Binder design against a Tsi6 family immunity protein from an unclassified Microbulbifer

Target sequence: MNYSDVEDCADRALEAVVGLESKHGKSPVLESIKNQMIFVRDNARVGKNPVDELPDGKSFTFGILSSREFASPEELLVKEKLNRVARLLF

Starting binder, an 82-residue minibinder: SEKEKIIKDNFDFLVELYERGKKIIEKAKSKSPEVRRKIKKATIENFTITAIQMLQILSKLSKEAAEKFLRLMKYMLKELKN

Modelled complex:
């Protein structure tokens, strides 16, 4: 997979999560998903596989969090963007 | 224990995702063939992506739990594809 594609996809998902945050306020869930997208984008930007760069004992959870917490039509559109990032990572 | 709670919560959520996916696919049967295929594909993809992240968490907690989870996940995927 092209690291440029991972970077672009994560950046677009990050923008969408920030958009939710702007409308609904900050939350621990949105902050966690946002931080995960920043981590994916920044590692891909420098040619590193984000999955390999996770600290020991840490796992990506943005798919779990969005599946548990996202329900509104707007949130489900953001979940779709997050799922696209997951496709490129896994 | 905290570990056992995490394992149980992940198995419970996998079951919840599976039941959710079955309902979505069943409701899609009233749609055109093209819409049915798109909904089924998206449902299976969402289940798979979420389940893989849960499996990765369980793999770091218990090899036995991860193996059981993977077997259950594979069964559920086969059922959703039917």
């Amino acid at each position: 997979m092209n690291y440029s594609d991972v970077e672009d996809c994560a950046d677009r998902a990050l923008e969408a999560v920030v958009g939710l945050e702007s409308k609904h306020g900050k939350s621990p869930v949105l902050e966690s998903i946002k931080n995960q997208m920043i981590f994916v984008r920044d590692n891909a930007r420098v040619g590193k596989n984000p999955v390999d760069e996770l600290p020991d004992g840490k796992s990506f959870t943005f798919g779990i969090l969005s599946s548990r917490e996202f329900a509104s039509p707007e949130e489900l559109l953001v979940k779709e963007k997050l799922n696209r990032v997951a496709r490129l990572l896994f | 224990s905290e570990k056992e709670k995490i394992i149980k919560d992940n198995f419970d959520f996998l079951v919840e995702l599976y039941e959710r996916g079955k309902k979505i696919i069943e409701k899609a049967k009233s749609k055109s063939p093209e819409v049915r295929r798109k909904i089924k594909k998206a449902t299976i993809e969402n289940f798979t992506i979420t389940a893989i992240q849960m499996l990765q968490i369980l793999s770091k907690l218990s090899k036995e739990a991860a193996e059981k989870f993977l077997r259950l996940m594979k069964y559920m995927l086969k059922e959703l594809k039917n």

All structures and binding outcomes here come from computed models of the interface, not from measurement.

1. Should Phe13→Tyr be made in the binder's first helix, recognition of the target is predicted to deteriorate sharply. Phe13 rests against the target's Ser67 and Arg68, whereas the tyrosine candidate cannot be placed on the target with confidence. The added hydroxyl may lack room or a hydrogen-bond partner. The starting design remains the incumbent, the best design so far.

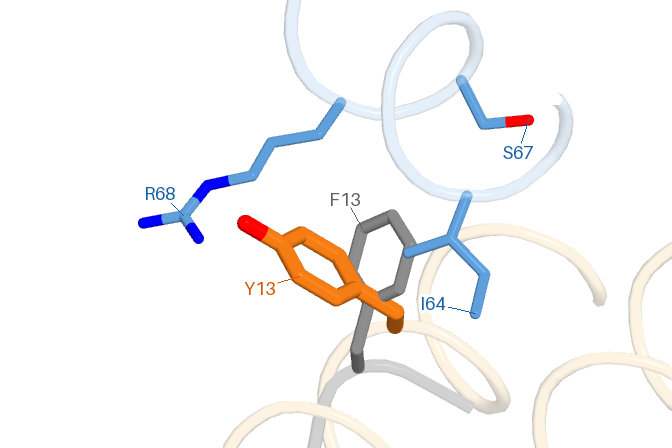
Phe13→Tyr beside target Ile64, Ser67 and Arg68, with the old side chain in gray, the new one in orange and the target's residues in blue. Each close-up shows one of several predicted models, with close polar atoms joined by dashes; only those that persist from model to model count as bonds in the text.

2. After Ile57→Trp, in the binder's second helix, the predicted affinity is much lower. Ile57 only grazes the target's Ser59, Thr61 and Ile64, and with tryptophan no reliable complex emerges. A light contact need not mean spare room, and the large indole probably does not fit. Ile57 stays.

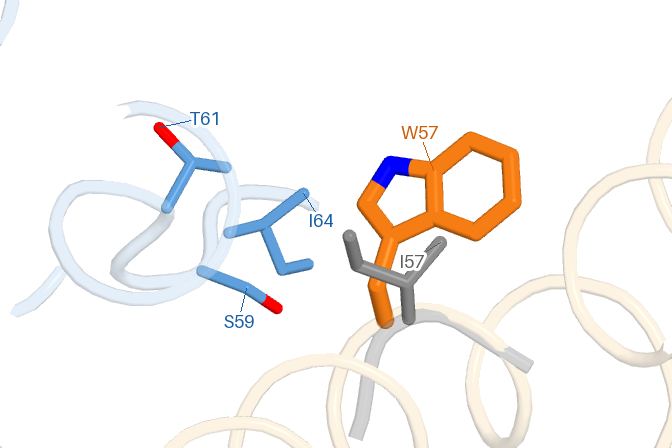
Ile57→Trp beside target Ser59, Thr61 and Ile64.

3. In terms of predicted binding, Gln53→Ser makes the binder far inferior to the incumbent. From the second helix, Gln53 lies against the target's Phe60, Thr61 and Ile64 and hydrogen-bonds to the backbone of Phe62, Gly63 and Ile64. The serine candidate has no dependable placement, plausibly because so short a side chain cannot reach that backbone. The change is dropped.

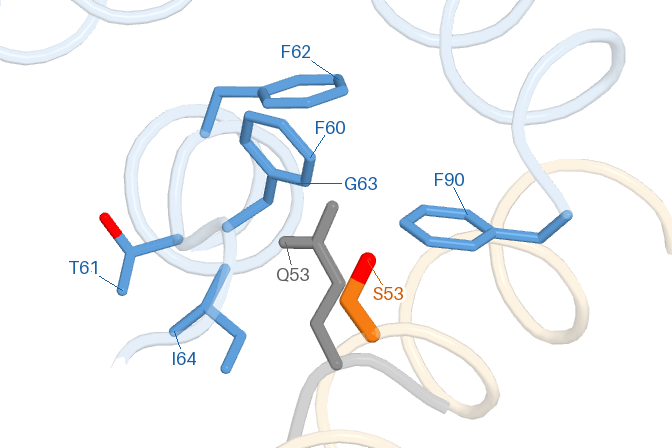
Gln53→Ser with target Phe60 through Ile64 and Phe90.

4. With Thr50→Ala, also in the second helix, recognition is predicted to improve greatly. Thr50 presses against the target's Ile64 and Ser67 and hydrogen-bonds to Ser67. Alanine gives up that bond and only brushes Gly63, Ile64 and Ser67, while the binder's Phe13 gains contact with Ile64. A small nonpolar side chain seems to let the surrounding surfaces settle together better. This candidate becomes the incumbent.

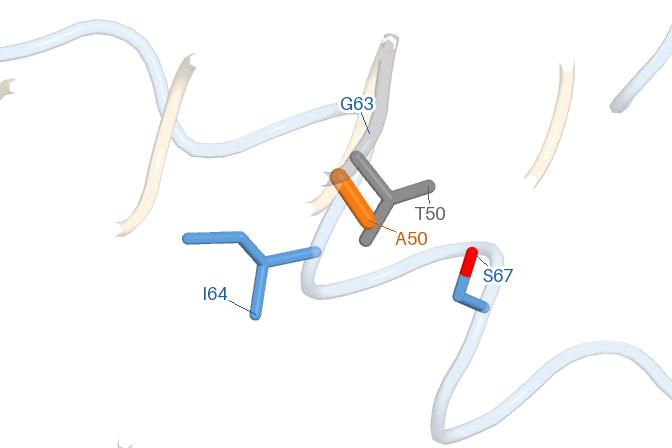
Thr50→Ala beside target Gly63, Ile64 and Ser67.

5. After Gln53→Glu, the computed affinity is higher. Glutamate keeps the glutamine's packing and its hydrogen bonds to the target backbone at Phe62, Gly63 and Ile64, and adds packing against Gly63 and Phe90. The binder's Ala50 also sits more firmly on Ile64. This stretch of the target begins a helix, where exposed backbone NH groups and the helix dipole tend to favor a negative charge, which may explain the gain. Glu53 joins Ala50 in the incumbent.

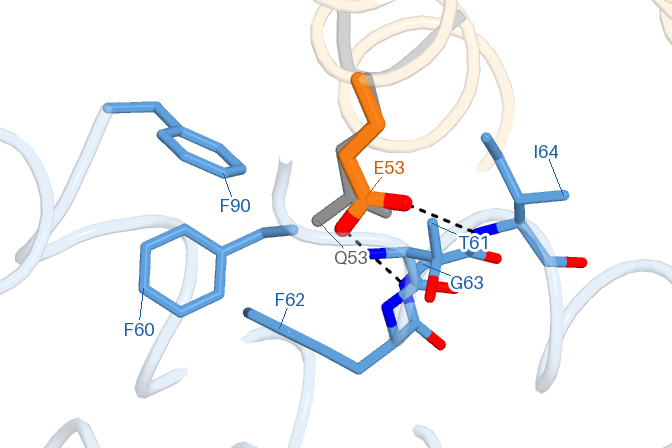
Gln53→Glu with target Phe60 through Ile64 and Phe90.

6. As a predicted binder, the Ala50→Gln candidate is far inferior to the incumbent. Ala50 fits against the target's Ile64, but with glutamine the model finds no convincing arrangement of the two proteins. A long polar side chain is probably hard to accommodate where a methyl group suffices. Ala50 is retained.

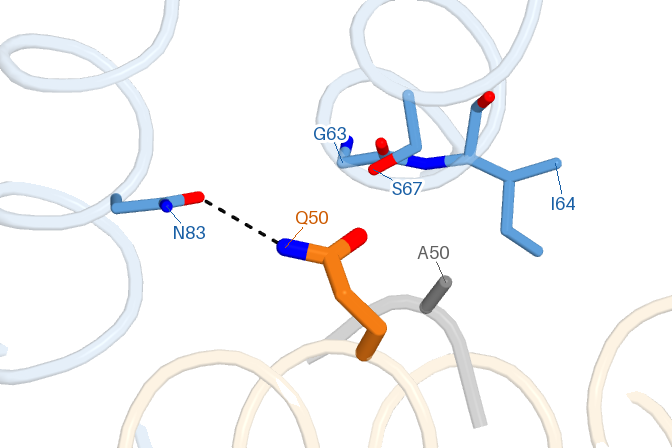
Ala50→Gln beside target Gly63, Ile64, Ser67 and Asn83.

7. Should Glu53→His be made, recognition is expected to deteriorate severely. Glu53 combines hydrogen bonds to the target backbone with packing that extends from Phe60 to Phe90, and the histidine candidate yields no trustworthy complex. Its rigid ring carries no negative charge and presumably cannot meet the backbone as the end of a glutamate or glutamine does. Glu53 stays.

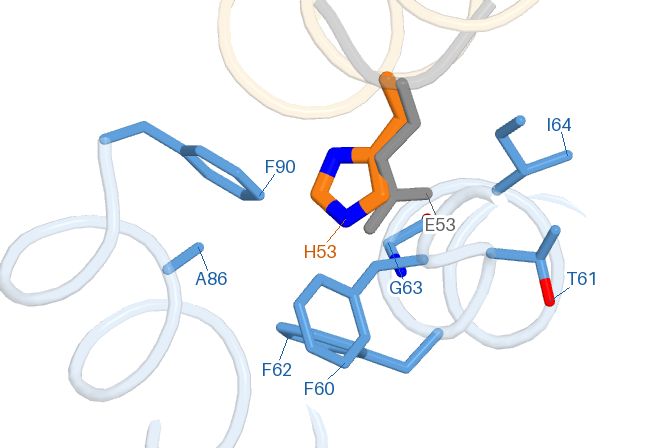
Glu53→His with target Phe60 through Ile64, Ala86 and Phe90.

8. After Arg20→Gln, in the first helix, the modelled affinity is much lower. Arg20 hydrogen-bonds to the backbone of the target's Ser67, while glutamine makes no consistent contact with the target. Glutamine can donate hydrogen bonds too, so the loss suggests that arginine's reach, and perhaps its charge, is needed here. The incumbent keeps Arg20.

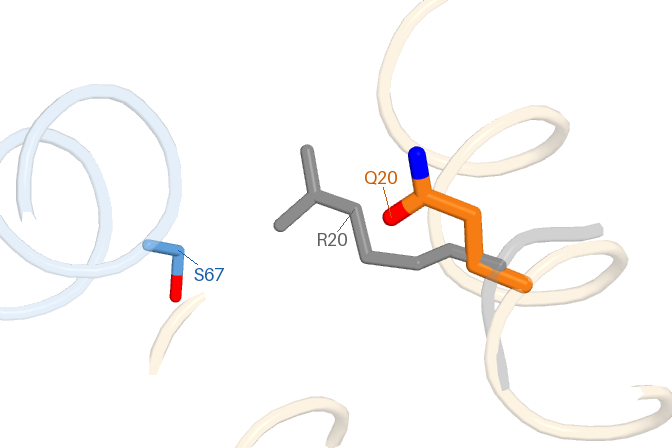
Arg20→Gln near target Ser67.

9. Phe13→Ala leaves the binder inferior to the incumbent in predicted binding. The phenyl ring covers the target's Ile64, Ser67 and Arg68, whereas alanine just skims Arg68. Neighboring binder residues find new contacts: Glu16 forms a salt bridge with Arg68, Leu17 leans on Ser67, and Arg20 hydrogen-bonds to the Arg68 backbone. These apparently do not repay the lost ring. Together with the tyrosine result, this points to a large, wholly nonpolar side chain, and Phe13 stays.

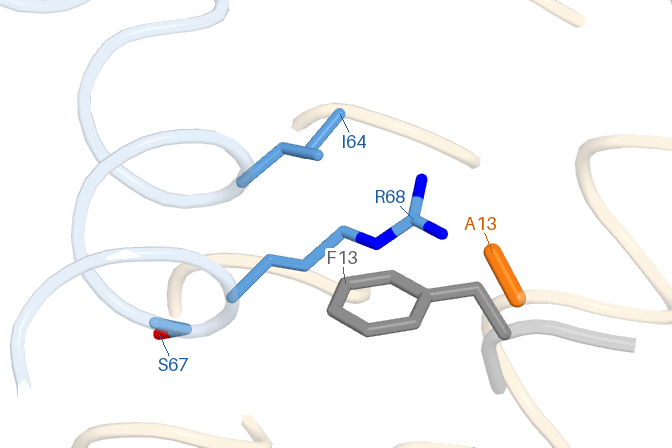
Phe13→Ala beside target Ile64, Ser67 and Arg68.

10. If Leu17→Ile is made in the first helix, recognition is predicted to deteriorate. Leu17 has only a glancing contact with the target's Ser67, and isoleucine loses it. So small a difference hardly explains the result, though branching nearer the backbone may also suit the binder's own helix packing less well. The change is not kept.

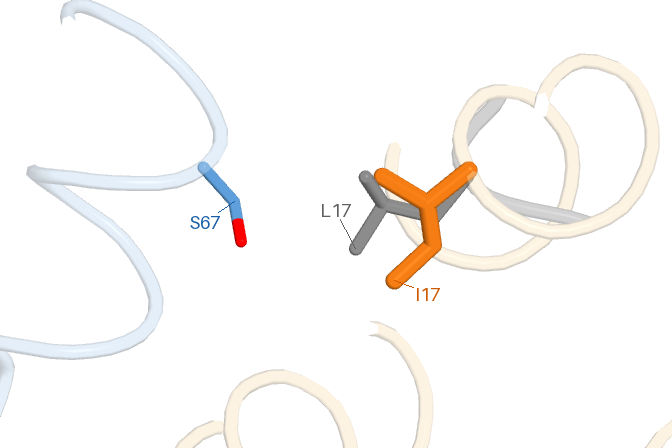
Leu17→Ile near target Ser67.

11. After Asn46→Asp, in the second helix, the predicted affinity is higher. Asn46 lies against the target's Lys79 and hydrogen-bonds to Asn83. Aspartate, nearly identical in shape, preserves both interactions and adds a salt bridge to Lys79, the likely source of the gain. The binder's Arg20 now lies near the like-charged Lys79, a repulsion that the new carboxylate may soften. The incumbent now carries Asp46, Ala50 and Glu53.

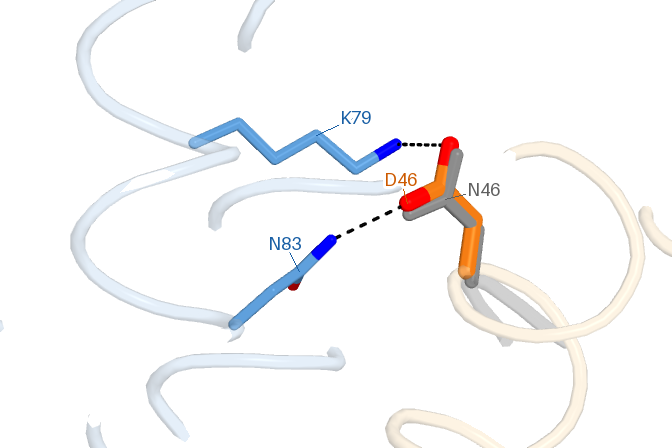
Asn46→Asp with target Lys79 and Asn83.

12. In terms of modelled binding, Ala42→Lys makes the binder far inferior to the incumbent. Neither residue holds a lasting contact with the target from this second-helix position. Even so, the binder shifts on the target, and its Glu53 loses the hydrogen bond to the backbone of the target's Phe62. The harm appears indirect, and the contacts do not show why lysine causes the shift. Ala42 stays.

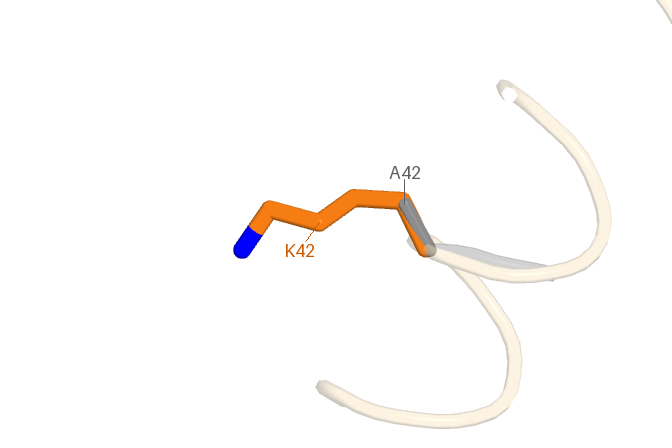
Ala42→Lys, with the old binder laid onto the new pose and no target residue close enough to be drawn.

13. Should Ala50→Gln be made again, now with Asp46 present, recognition is predicted to deteriorate steeply. In place of alanine's contact with the target's Ile64, glutamine lies against Gly63 and hydrogen-bonds to the Ile64 backbone, Ser67 and Asn83. Along the same binder helix, however, packing is lost between Glu45 and the target's Arg87, Asp46 and Lys79, and Ile49 and Ala86. Glutamine seems to win its bonds by unseating its neighbors. The incumbent stands.

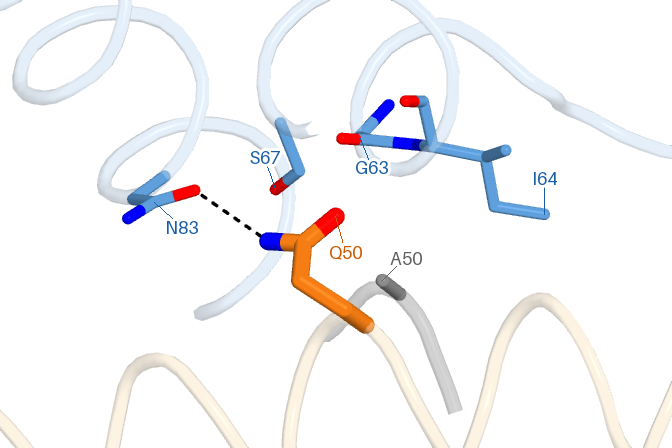
Ala50→Gln in the Asp46 binder, beside target Gly63, Ile64, Ser67 and Asn83.

14. After Ala50→Ser, the expected affinity is much lower. Serine keeps the contact with the target's Ile64 and adds hydrogen bonds to Ser67 and the Gly63 backbone. The binder's Asp46 no longer packs against the target's Lys79, and relief of the close approach between Arg20 and that lysine does not compensate. Since serine is small, bulk alone cannot explain this position. Threonine, glutamine and serine are all polar, and their hydrogen bonds may fail to repay the cost of shedding water. Ala50 is retained.

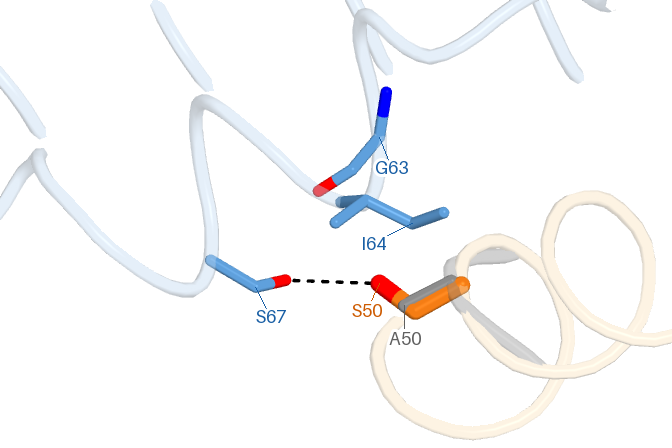
Ala50→Ser beside target Gly63, Ile64 and Ser67.

15. For predicted binding, Leu17→Phe makes the binder inferior to the incumbent. Where leucine only brushes the target's Ser67, phenylalanine lies against both Ser67 and Arg68, but the binder's Phe13 loses its own contact with Ser67. The rings may be competing for the same patch. With isoleucine also faring worse, leucine's particular shape seems to matter more than how much of the target it covers. Leu17 stays.

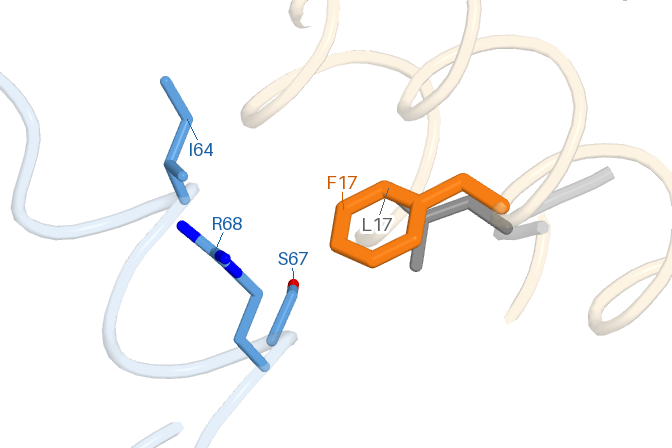
Leu17→Phe beside target Ile64, Ser67 and Arg68.

16. With Val35→Ala, early in the second helix, recognition is predicted to continue essentially unaltered. Neither side chain makes a regular contact with the target, which is consistent with the position having little part in binding. The incumbent keeps Val35.

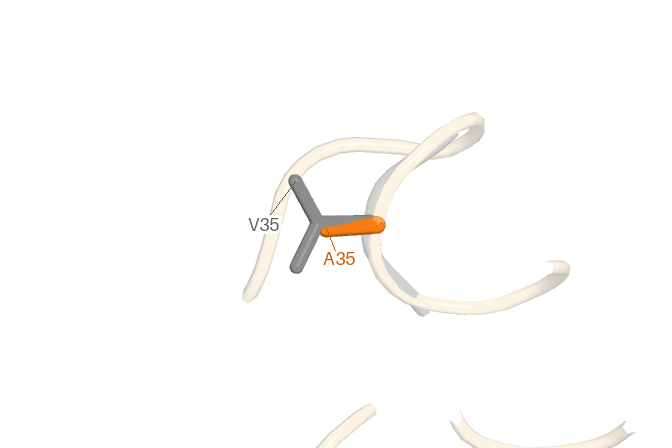
Val35→Ala, with no target residue close enough to be drawn.

The best design overall combines Asn46→Asp, Thr50→Ala and Gln53→Glu. It is predicted to bind far better than the starting design, and its interface is modelled with confidence.

Final binder sequence: SEKEKIIKDNFDFLVELYERGKKIIEKAKSKSPEVRRKIKKATIEDFTIAAIEMLQILSKLSKEAAEKFLRLMKYMLKELKN

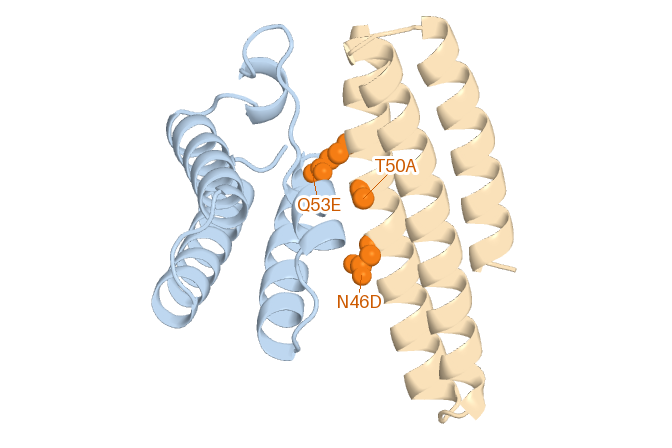
The whole final complex, with the target in pale blue, the binder in pale orange and the side chains that differ from the start as orange spheres.

The predictions favor a binder whose second helix carries most of the interface. Position 53 does best with glutamate, which reaches the target backbone from Phe62 to Ile64. Glutamine serves less well, and serine and histidine fare badly. Position 50 favors a small nonpolar alanine against the target's Ile64, and position 46 an aspartate that engages the target's Lys79 and Asn83. On the first helix, the models prefer phenylalanine at 13 over the target's Ile64, Ser67 and Arg68, leucine beside it at 17, and arginine at 20 to reach the Ser67 backbone.

Other contacts in the final model are untested by any change. The binder's Glu45 forms a salt bridge with the target's Arg87, though it also lies near the like-charged Glu80. The binder's Ile49, Ile52 and Met54 supply nonpolar packing, respectively against the target's Asn83 and Ala86, Phe90, and Ile64. Its Lys60 hydrogen-bonds to Ser59 and the Lys58 backbone in a target loop.

The predictions argue against polar side chains at binder position 50, tyrosine or alanine at 13, isoleucine or phenylalanine at 17, glutamine at 20, tryptophan at 57 and lysine at 42. On this target, they favor a close fit and well-placed negative charges over added bulk or extra hydrogen bonds that disturb neighboring contacts.